# Residue replacements in a minibinder against a Type I restriction enzyme R subunit

The target is the Type I restriction enzyme R subunit from unclassified Luteibacter.

Target sequence: MGWNDHIDNDLTALLKELISAGFVFEGGAPFDVAQKVIADGKVSLTPVETNVFEEQLVPALRALEEAKLEDDVEDALGLPPPGGDRPPRPG

Starting binder sequence: PSEKERFLLFIKMIRKRLKKFKKLAKEVGDKEAIKFAESALKFIKSVEKAAKKSVKKGRKKLRIGKNIMNNQMKEFLKRLKKKKKKLSQ

The two are predicted to dock like this:
Amino acid sequence: MGWNDHIDNDLTALLKELISAGFVFEGGAPFDVAQKVIADGKVSLTPVETNVFEEQLVPALRALEEAKLEDDVEDALGLPPPGGDRPPRPG
Amino acid sequence: PSEKERFLLFIKMIRKRLKKFKKLAKEVGDKEAIKFAESALKFIKSVEKAAKKSVKKGRKKLRIGKNIMNNQMKEFLKRLKKKKKKLSQ
């Protein structure tokens, strides 16, 4: 199964995007772990670093992808915002 | 208050807590905590700027970085409080 190679390349690109957009903060462990995955791959992580990755970076990556998908769908189809008790977008 | 006003008040609360955190980090001389606070304040400013245009865009930005910011602030706060307690002994 070759999906690990694709996931690792996609993962490093997403992590670089997360960092460049300012969603991972200097001076903290998630920043150092993200840099290590970019440089050396996910397999290089210790158990402590893996926990930081899975508990903090993965949810941020998921939120980034969801935000992009929501923007694309809304722009293409004009859908109202999620959460049905909010007012629709004007215009 | 409107949804936008409540969100901007929430962002103001976060910014205030980060400023208090940064003051504590400076008091104890924790350079990594200072760097974190500065990066987090920049992030919160960008969320506020987005929210002024659209509360939905502000919420999307906050959702991406909020978990990392909250967890790191919690971990740093434990360390900074210990350092401050030792300074007062």
């Amino acid at each position: 199964m070759g999906w690990n190679d694709h996931i690792d390349n996609d993962l490093t690109a997403l992590l670089k995007e997360l960092i460049s957009a300012g969603f991972v903060f200097e001076g903290g462990a998630p920043f150092d772990v993200a840099q290590k995955v970019i440089a050396d791959g996910k397999v290089s992580l210790t158990p402590v670093e893996t926990n930081v990755f899975e508990e903090q970076l993965v949810p941020a990556l998921r939120a980034l992808e969801e935000a992009k998908l929501e923007d694309d769908v809304e722009d293409a189809l004009g859908l109202p915002p999620p959460g049905g008790d909010r007012p629709p977008r004007p215009g | 208050p409107s949804e936008k006003e409540r969100f901007l008040l929430f962002i103001k609360m976060i910014r205030k807590r980060l400023k208090k955190f940064k003051k504590l980090a400076k008091e104890v001389g924790d350079k990594e905590a200072i760097k974190f606070a500065e990066s987090a304040l920049k992030f919160i400013k960008s969320v506020e700027k987005a929210a002024k245009k659209s509360v939905k865009k502000g919420r999307k930005k906050l959702r991406i970085g909020k978990n990392i910011m909250n967890n790191q602030m919690k971990e740093f706060l434990k360390r900074l409080k210990k350092k401050k307690k030792k300074l007062s002994q």

All structures and changes in binding described here come from computation, and none from measurement.

## Binder helix 2 and the target's Phe25 loop

The first variant carries Ala40Tyr, at a position in binder helix 2 that only grazes target Phe25. It is far inferior to the starting design by the score and is dropped. The binder can no longer be placed reliably on the target, perhaps because a tyrosine ring has no room beside target Phe25.

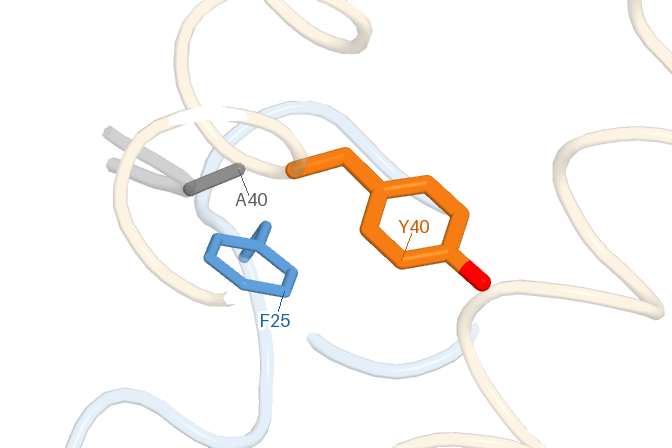
Ala40Tyr beside target Phe25, with the old side chain in gray, the new one in orange and the target in blue. Each close-up shows one of several predicted models, with close polar atoms joined by dashes; the text goes by what most predictions agree on, which may be fewer bonds.

Glu32Asp shortens an acidic side chain in the same helix that lightly touches target Gly27. This variant is superior by the score and becomes the working design. Asp32 now rests against target Gly27, suggesting that the shorter side chain fits the loop more closely while keeping the same charge.

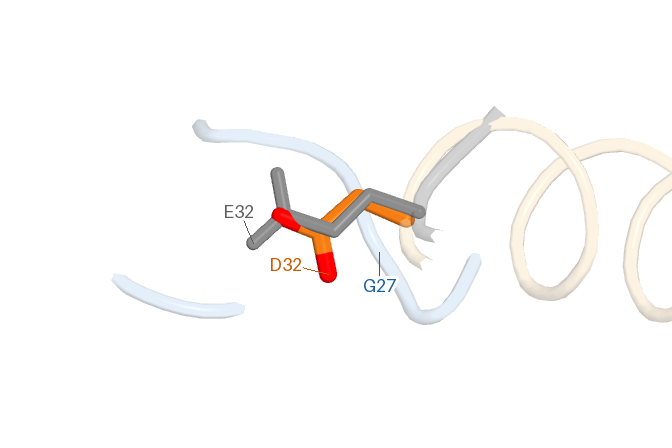
Glu32Asp next to target Gly27.

## The nonpolar patch and its neighbors

In binder helix 3, Ile64 sits against target Phe23, Ala63 and Leu64, and Ile64Leu shifts its branch point without changing its size. By the score, the result is far inferior to the working design. No dependable binding mode emerges. Since both residues are nonpolar, this site probably selects for shape as well as hydrophobicity.

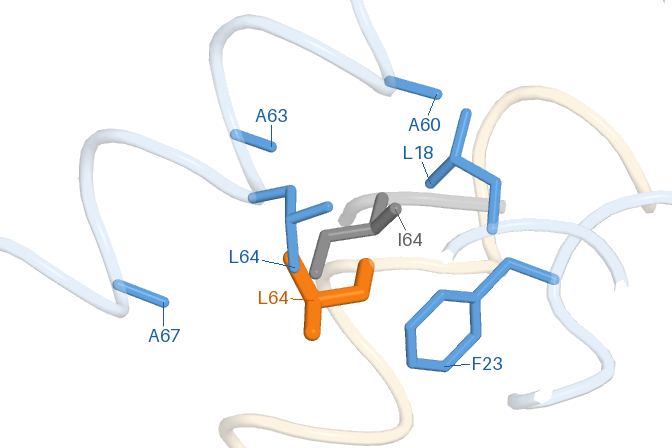
Ile64Leu among target Leu18, Phe23, Ala60, Ala63, Leu64 and Ala67.

The next variant pairs Asp32Glu, a reversal at the position contacting target Gly27, with Ile68Lys, where the helix 3 isoleucine meets target Phe25, Pro30, Gln56 and Ala60. The pair proves far inferior by the score, so Asp32 and Ile68 stay. The modelled complex is uncertain. Burying a lysine charge in largely nonpolar surroundings is a plausible cause, but the variant also undoes an earlier gain, and the lysine is not tested alone.

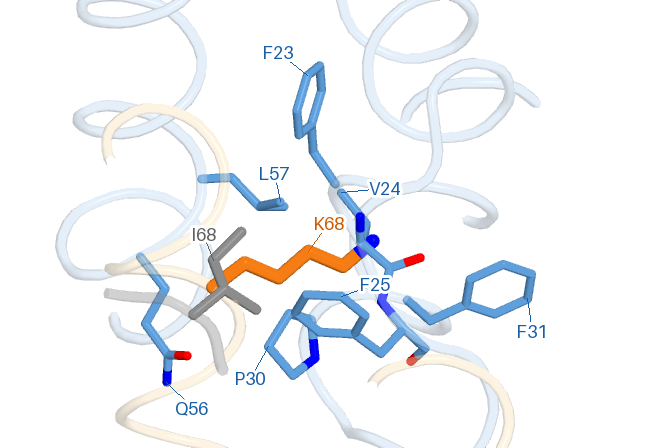
Ile68Lys, superimposed on the working design's pose, near target Phe23, Phe25, Pro30 and Gln56.

Ile64Met puts a longer, unbranched side chain at the binder position facing target Phe23, Ala63 and Leu64. It is far inferior by the score and is set aside. As with leucine, the binder finds no convincing placement, which suggests that a flexible chain cannot stand in for the compact, β-branched isoleucine.

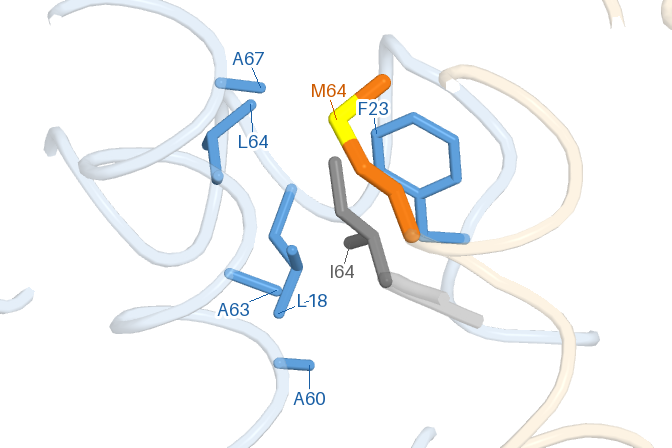
Ile64Met with target Phe23, Ala63, Leu64 and their neighbors.

Two helix 2 replacements come together in Lys35Asp and Ala40Lys; the original lysine lies against target Glu26, and the alanine skims target Phe25. The score marks this variant as far inferior, and neither replacement is kept. Its contacts cannot be assigned with confidence. Asp35 may repel target Glu26, and Lys40 may crowd target Phe25 as tyrosine seemed to, but their effects cannot be separated.

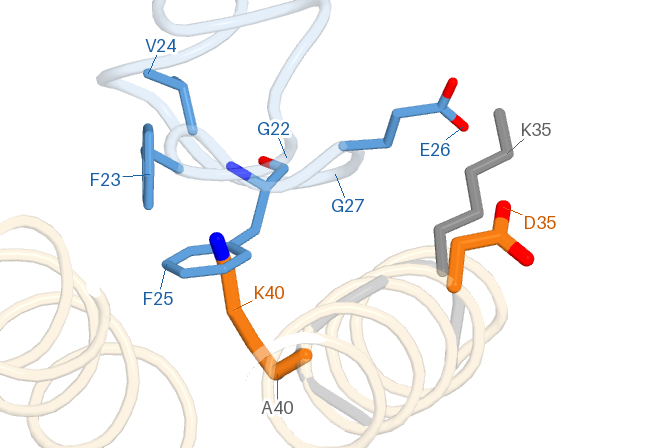
Lys35Asp and Ala40Lys, overlaid on the working design's pose, along target residues Gly22 to Gly27.

Phe36Tyr adds a hydroxyl to a helix 2 residue that presses against target Phe25 and shares a backbone hydrogen bond with target Glu26. The variant is inferior by the score, and Phe36 is retained. Both interactions survive, so the contacts do not explain the loss, although partly burying the hydroxyl could carry a cost.

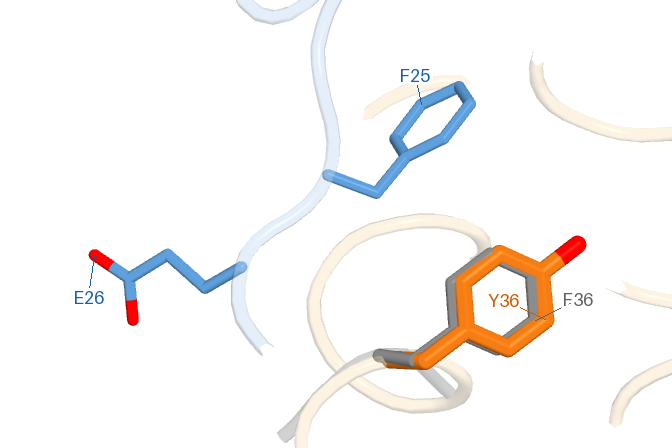
Phe36Tyr beside target Phe25 and Glu26.

## Around target Pro30 and Phe23

Gln72Asp places a shorter, acidic residue where binder helix 3 leans on target Pro30. Superior by the score, this variant becomes the working design, now carrying both Asp32 and Asp72. The new aspartate makes only glancing contact with target Phe25, Gly28, Ala29 and Pro30, while binder Asp32 loses its contact with target Gly27 and binder Phe76 loses its contact with target Gly28. These sparser contacts do not account for the gain.

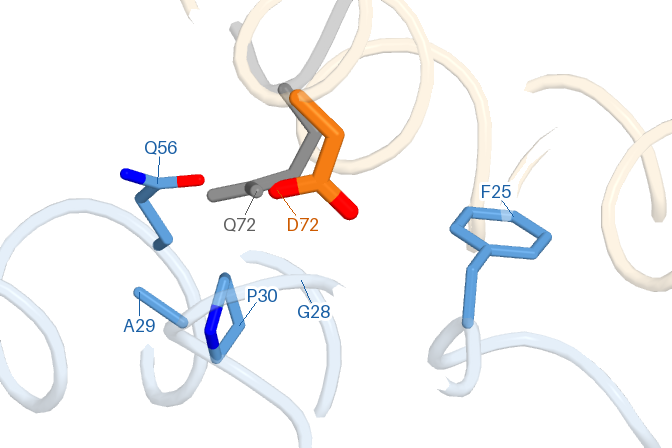
Gln72Asp near target Phe25, Gly28, Ala29, Pro30 and Gln56.

Phe43Met is combined with Ile68Leu. Binder Phe43, in helix 2, lies across target Phe23 and Phe25, while binder Ile68 meets target Phe25, Pro30 and Gln56. The combination is far inferior by the score and is not carried forward. Met43 still reaches both target rings, and Leu68 even adds target Val24, Leu57 and Ala60, so touching more residues does not guarantee a better design. Loss of the aromatic ring, of the β-branch or of both may spoil the fit.

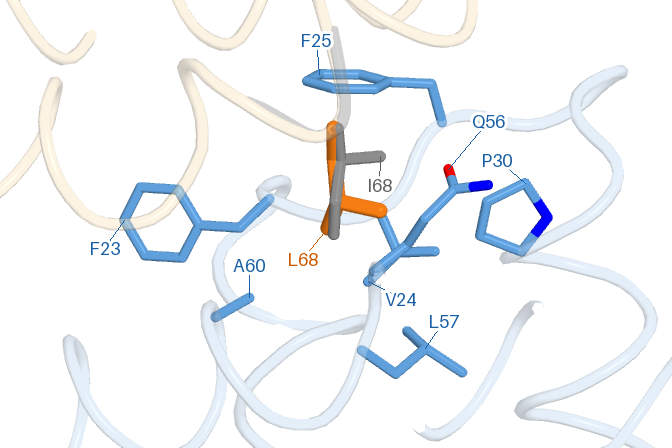
Ile68Leu among target Val24, Phe25, Pro30, Gln56, Leu57 and Ala60.

With Ile64Tyr, an aromatic ring replaces the binder side chain nestled among target Phe23, Ala63 and Leu64. The outcome is far inferior by the score, and Ile64 remains. No trustworthy arrangement of the two chains is found. Tyrosine is probably too bulky, consistent with a closely fitted site that also disfavors leucine and methionine.

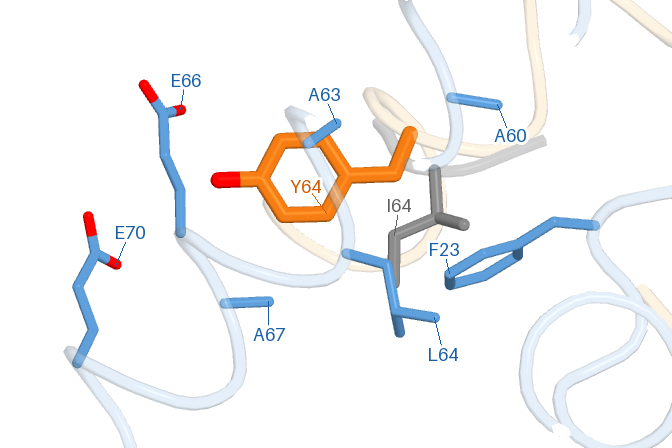
Ile64Tyr facing target Phe23, Ala60, Ala63, Leu64 and Ala67.

## The polar rim and surrounding positions

Phe21Leu in binder helix 1 and Lys42Arg in helix 2 change two residues that have no consistent contact with the target. The variant is superior by the score, and both replacements join the working design. Neither new residue engages the target, but binder Phe76 regains its contact with target Gly28, and binder Lys56 loses one with target Pro82. An indirect effect on the binder's helices is possible, though neither replacement can be credited alone.

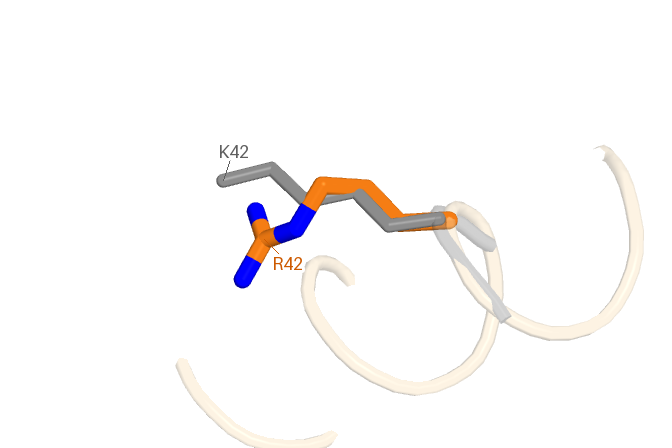
Lys42Arg, with no target residue near enough to be drawn.

In helix 3, Val55Ile enlarges a residue that brushes target Asp85, and the accompanying Arg63Lys alters one that forms a salt bridge with target Glu70. By the score, this variant is roughly level with the working design, which stays as it is. Ile55 has no lasting contact with the target, and Lys63 pairs with target Glu66 instead. Trading one acidic partner for another may leave the electrostatics much the same.

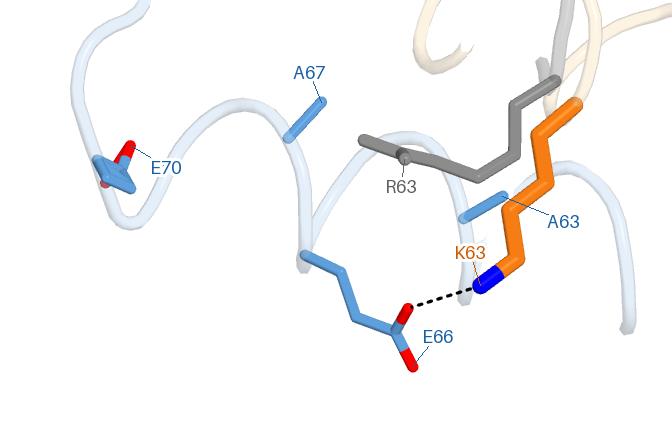
Arg63Lys opposite target Ala63, Glu66, Ala67 and Glu70.

Ser54Asp, in a binder loop with no regular target contact, comes with Lys61Leu, at a helix 3 position lying against target Phe23. The score is about unchanged, and the pair is not adopted. Asp54 stays clear of the target, while Leu61 preserves the contact with target Phe23. That contact may need only a stretch of hydrocarbon, which lysine and leucine both supply.

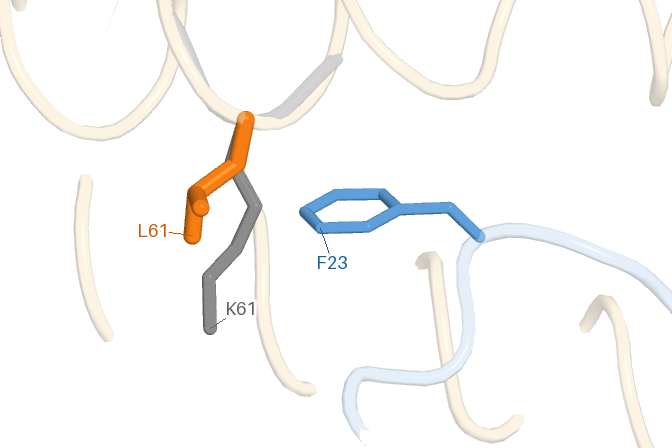
Lys61Leu beside target Phe23.

Asn67Val makes a polar helix 3 residue nonpolar at a point of faint contact with target Gln56. The variant is comparable by the score, so the working design keeps Asn67. Val67 just reaches target Glu55 and Gln56, and binder Asn71 loses its hydrogen bond to target Gln56. This bond apparently contributes little, or its loss is offset.

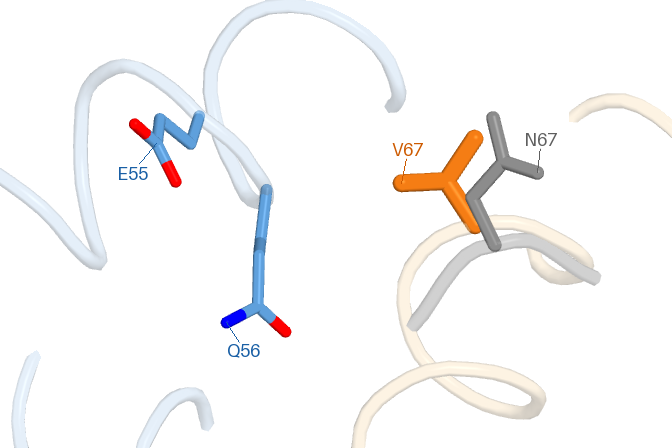
Asn67Val near target Glu55 and Gln56.

## The C-terminal part of binder helix 3

Leu80Val shortens a binder residue that makes no persistent contact with the target. The result is about even by the score, and Leu80 stays. Valine likewise remains out of contact, which probably explains why the replacement matters so little.

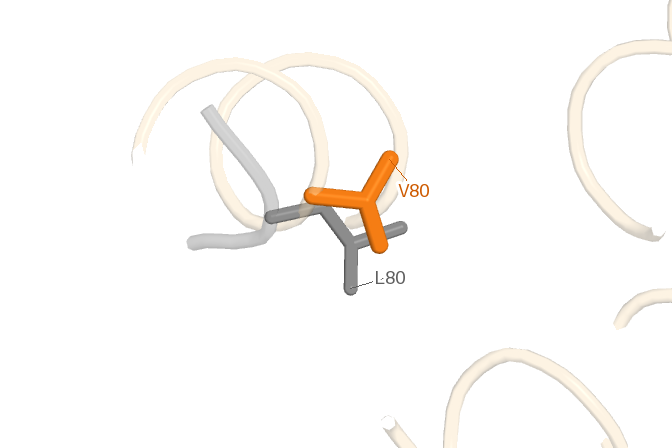
Leu80Val, with no target residue within drawing range.

Asp72Phe brings a large aromatic side chain to the binder position that, in the working design, rests on target Pro30. This variant is far inferior by the score and is discarded. Phe72 holds no stable contact with the target, and the interface shifts around it. Binder Phe36 and Ile68 gain contacts with target Gly28 and Val24, respectively, while binder Lys35, Asn71 and Phe76 lose their interactions with target Glu26, Gln56 and Gly27. Together with the advantage of aspartate over glutamine, this suggests that the position suits a short polar or acidic residue.

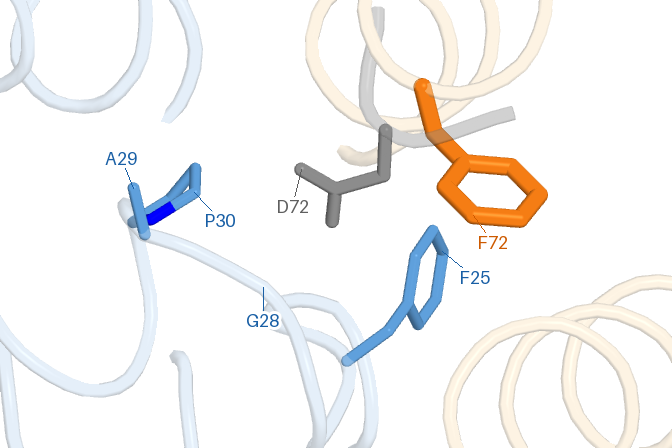
Asp72Phe near target Phe25, Gly28, Ala29 and Pro30.

Met69Asp exchanges the binder methionine lying against target Phe25 for a short, charged residue. The score rates the variant far inferior, leaving Met69 in place. The binder's position on the target becomes uncertain, probably because a nonpolar contact is removed and a carboxylate is costly to bury beside the ring.

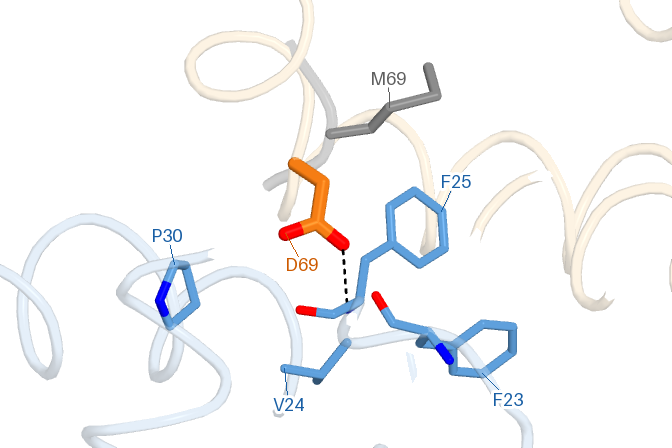
Met69Asp near target Phe23, Val24, Phe25 and Pro30.

## The whole interface

The best design overall carries Phe21Leu, Glu32Asp, Lys42Arg and Gln72Asp. It is far superior to the starting design by the score, and its interface is predicted with confidence.

Final binder sequence: PSEKERFLLFIKMIRKRLKKLKKLAKEVGDKDAIKFAESALRFIKSVEKAAKKSVKKGRKKLRIGKNIMNNDMKEFLKRLKKKKKKLSQ

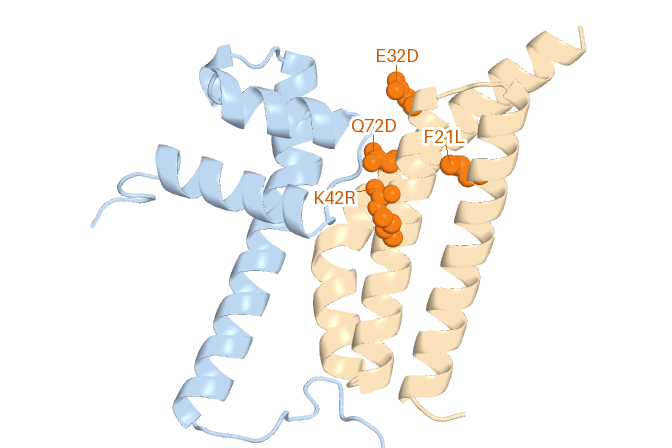
The final complex, with the target in pale blue, the binder in pale orange and the side chains that differ from the start as orange spheres.

The predictions favor a closely fitted nonpolar surface around target Phe23 and Phe25, supplied by binder Phe36, Ala40, Phe43, Ile64, Ile68 and Met69. Single replacements support a small residue at position 40, isoleucine at 64, a nonpolar chain at 69 and phenylalanine over tyrosine at 36, whose backbone also bonds to target Glu26. The case for Phe43 and Ile68 rests on paired replacements and is less certain.

Beside the target's Gly27 to Pro30 stretch, the predictions prefer short aspartates at binder positions 32 and 72. Elsewhere, binder Lys56, Arg59, Lys60 and Arg63 form modelled salt bridges with an acidic surface made of target Glu70, Asp71, Glu74 and Asp85, so positive charge is expected to suit that side. Binder Leu21 and Arg42 are favored as a pair, whereas the replacements tried at binder positions 54, 55, 61, 63, 67 and 80 make little difference.

For stronger predicted binding, a design should avoid bulky residues at binder positions 40 and 72, new charges within the nonpolar patch, and even conservative changes to the shape of Ile64.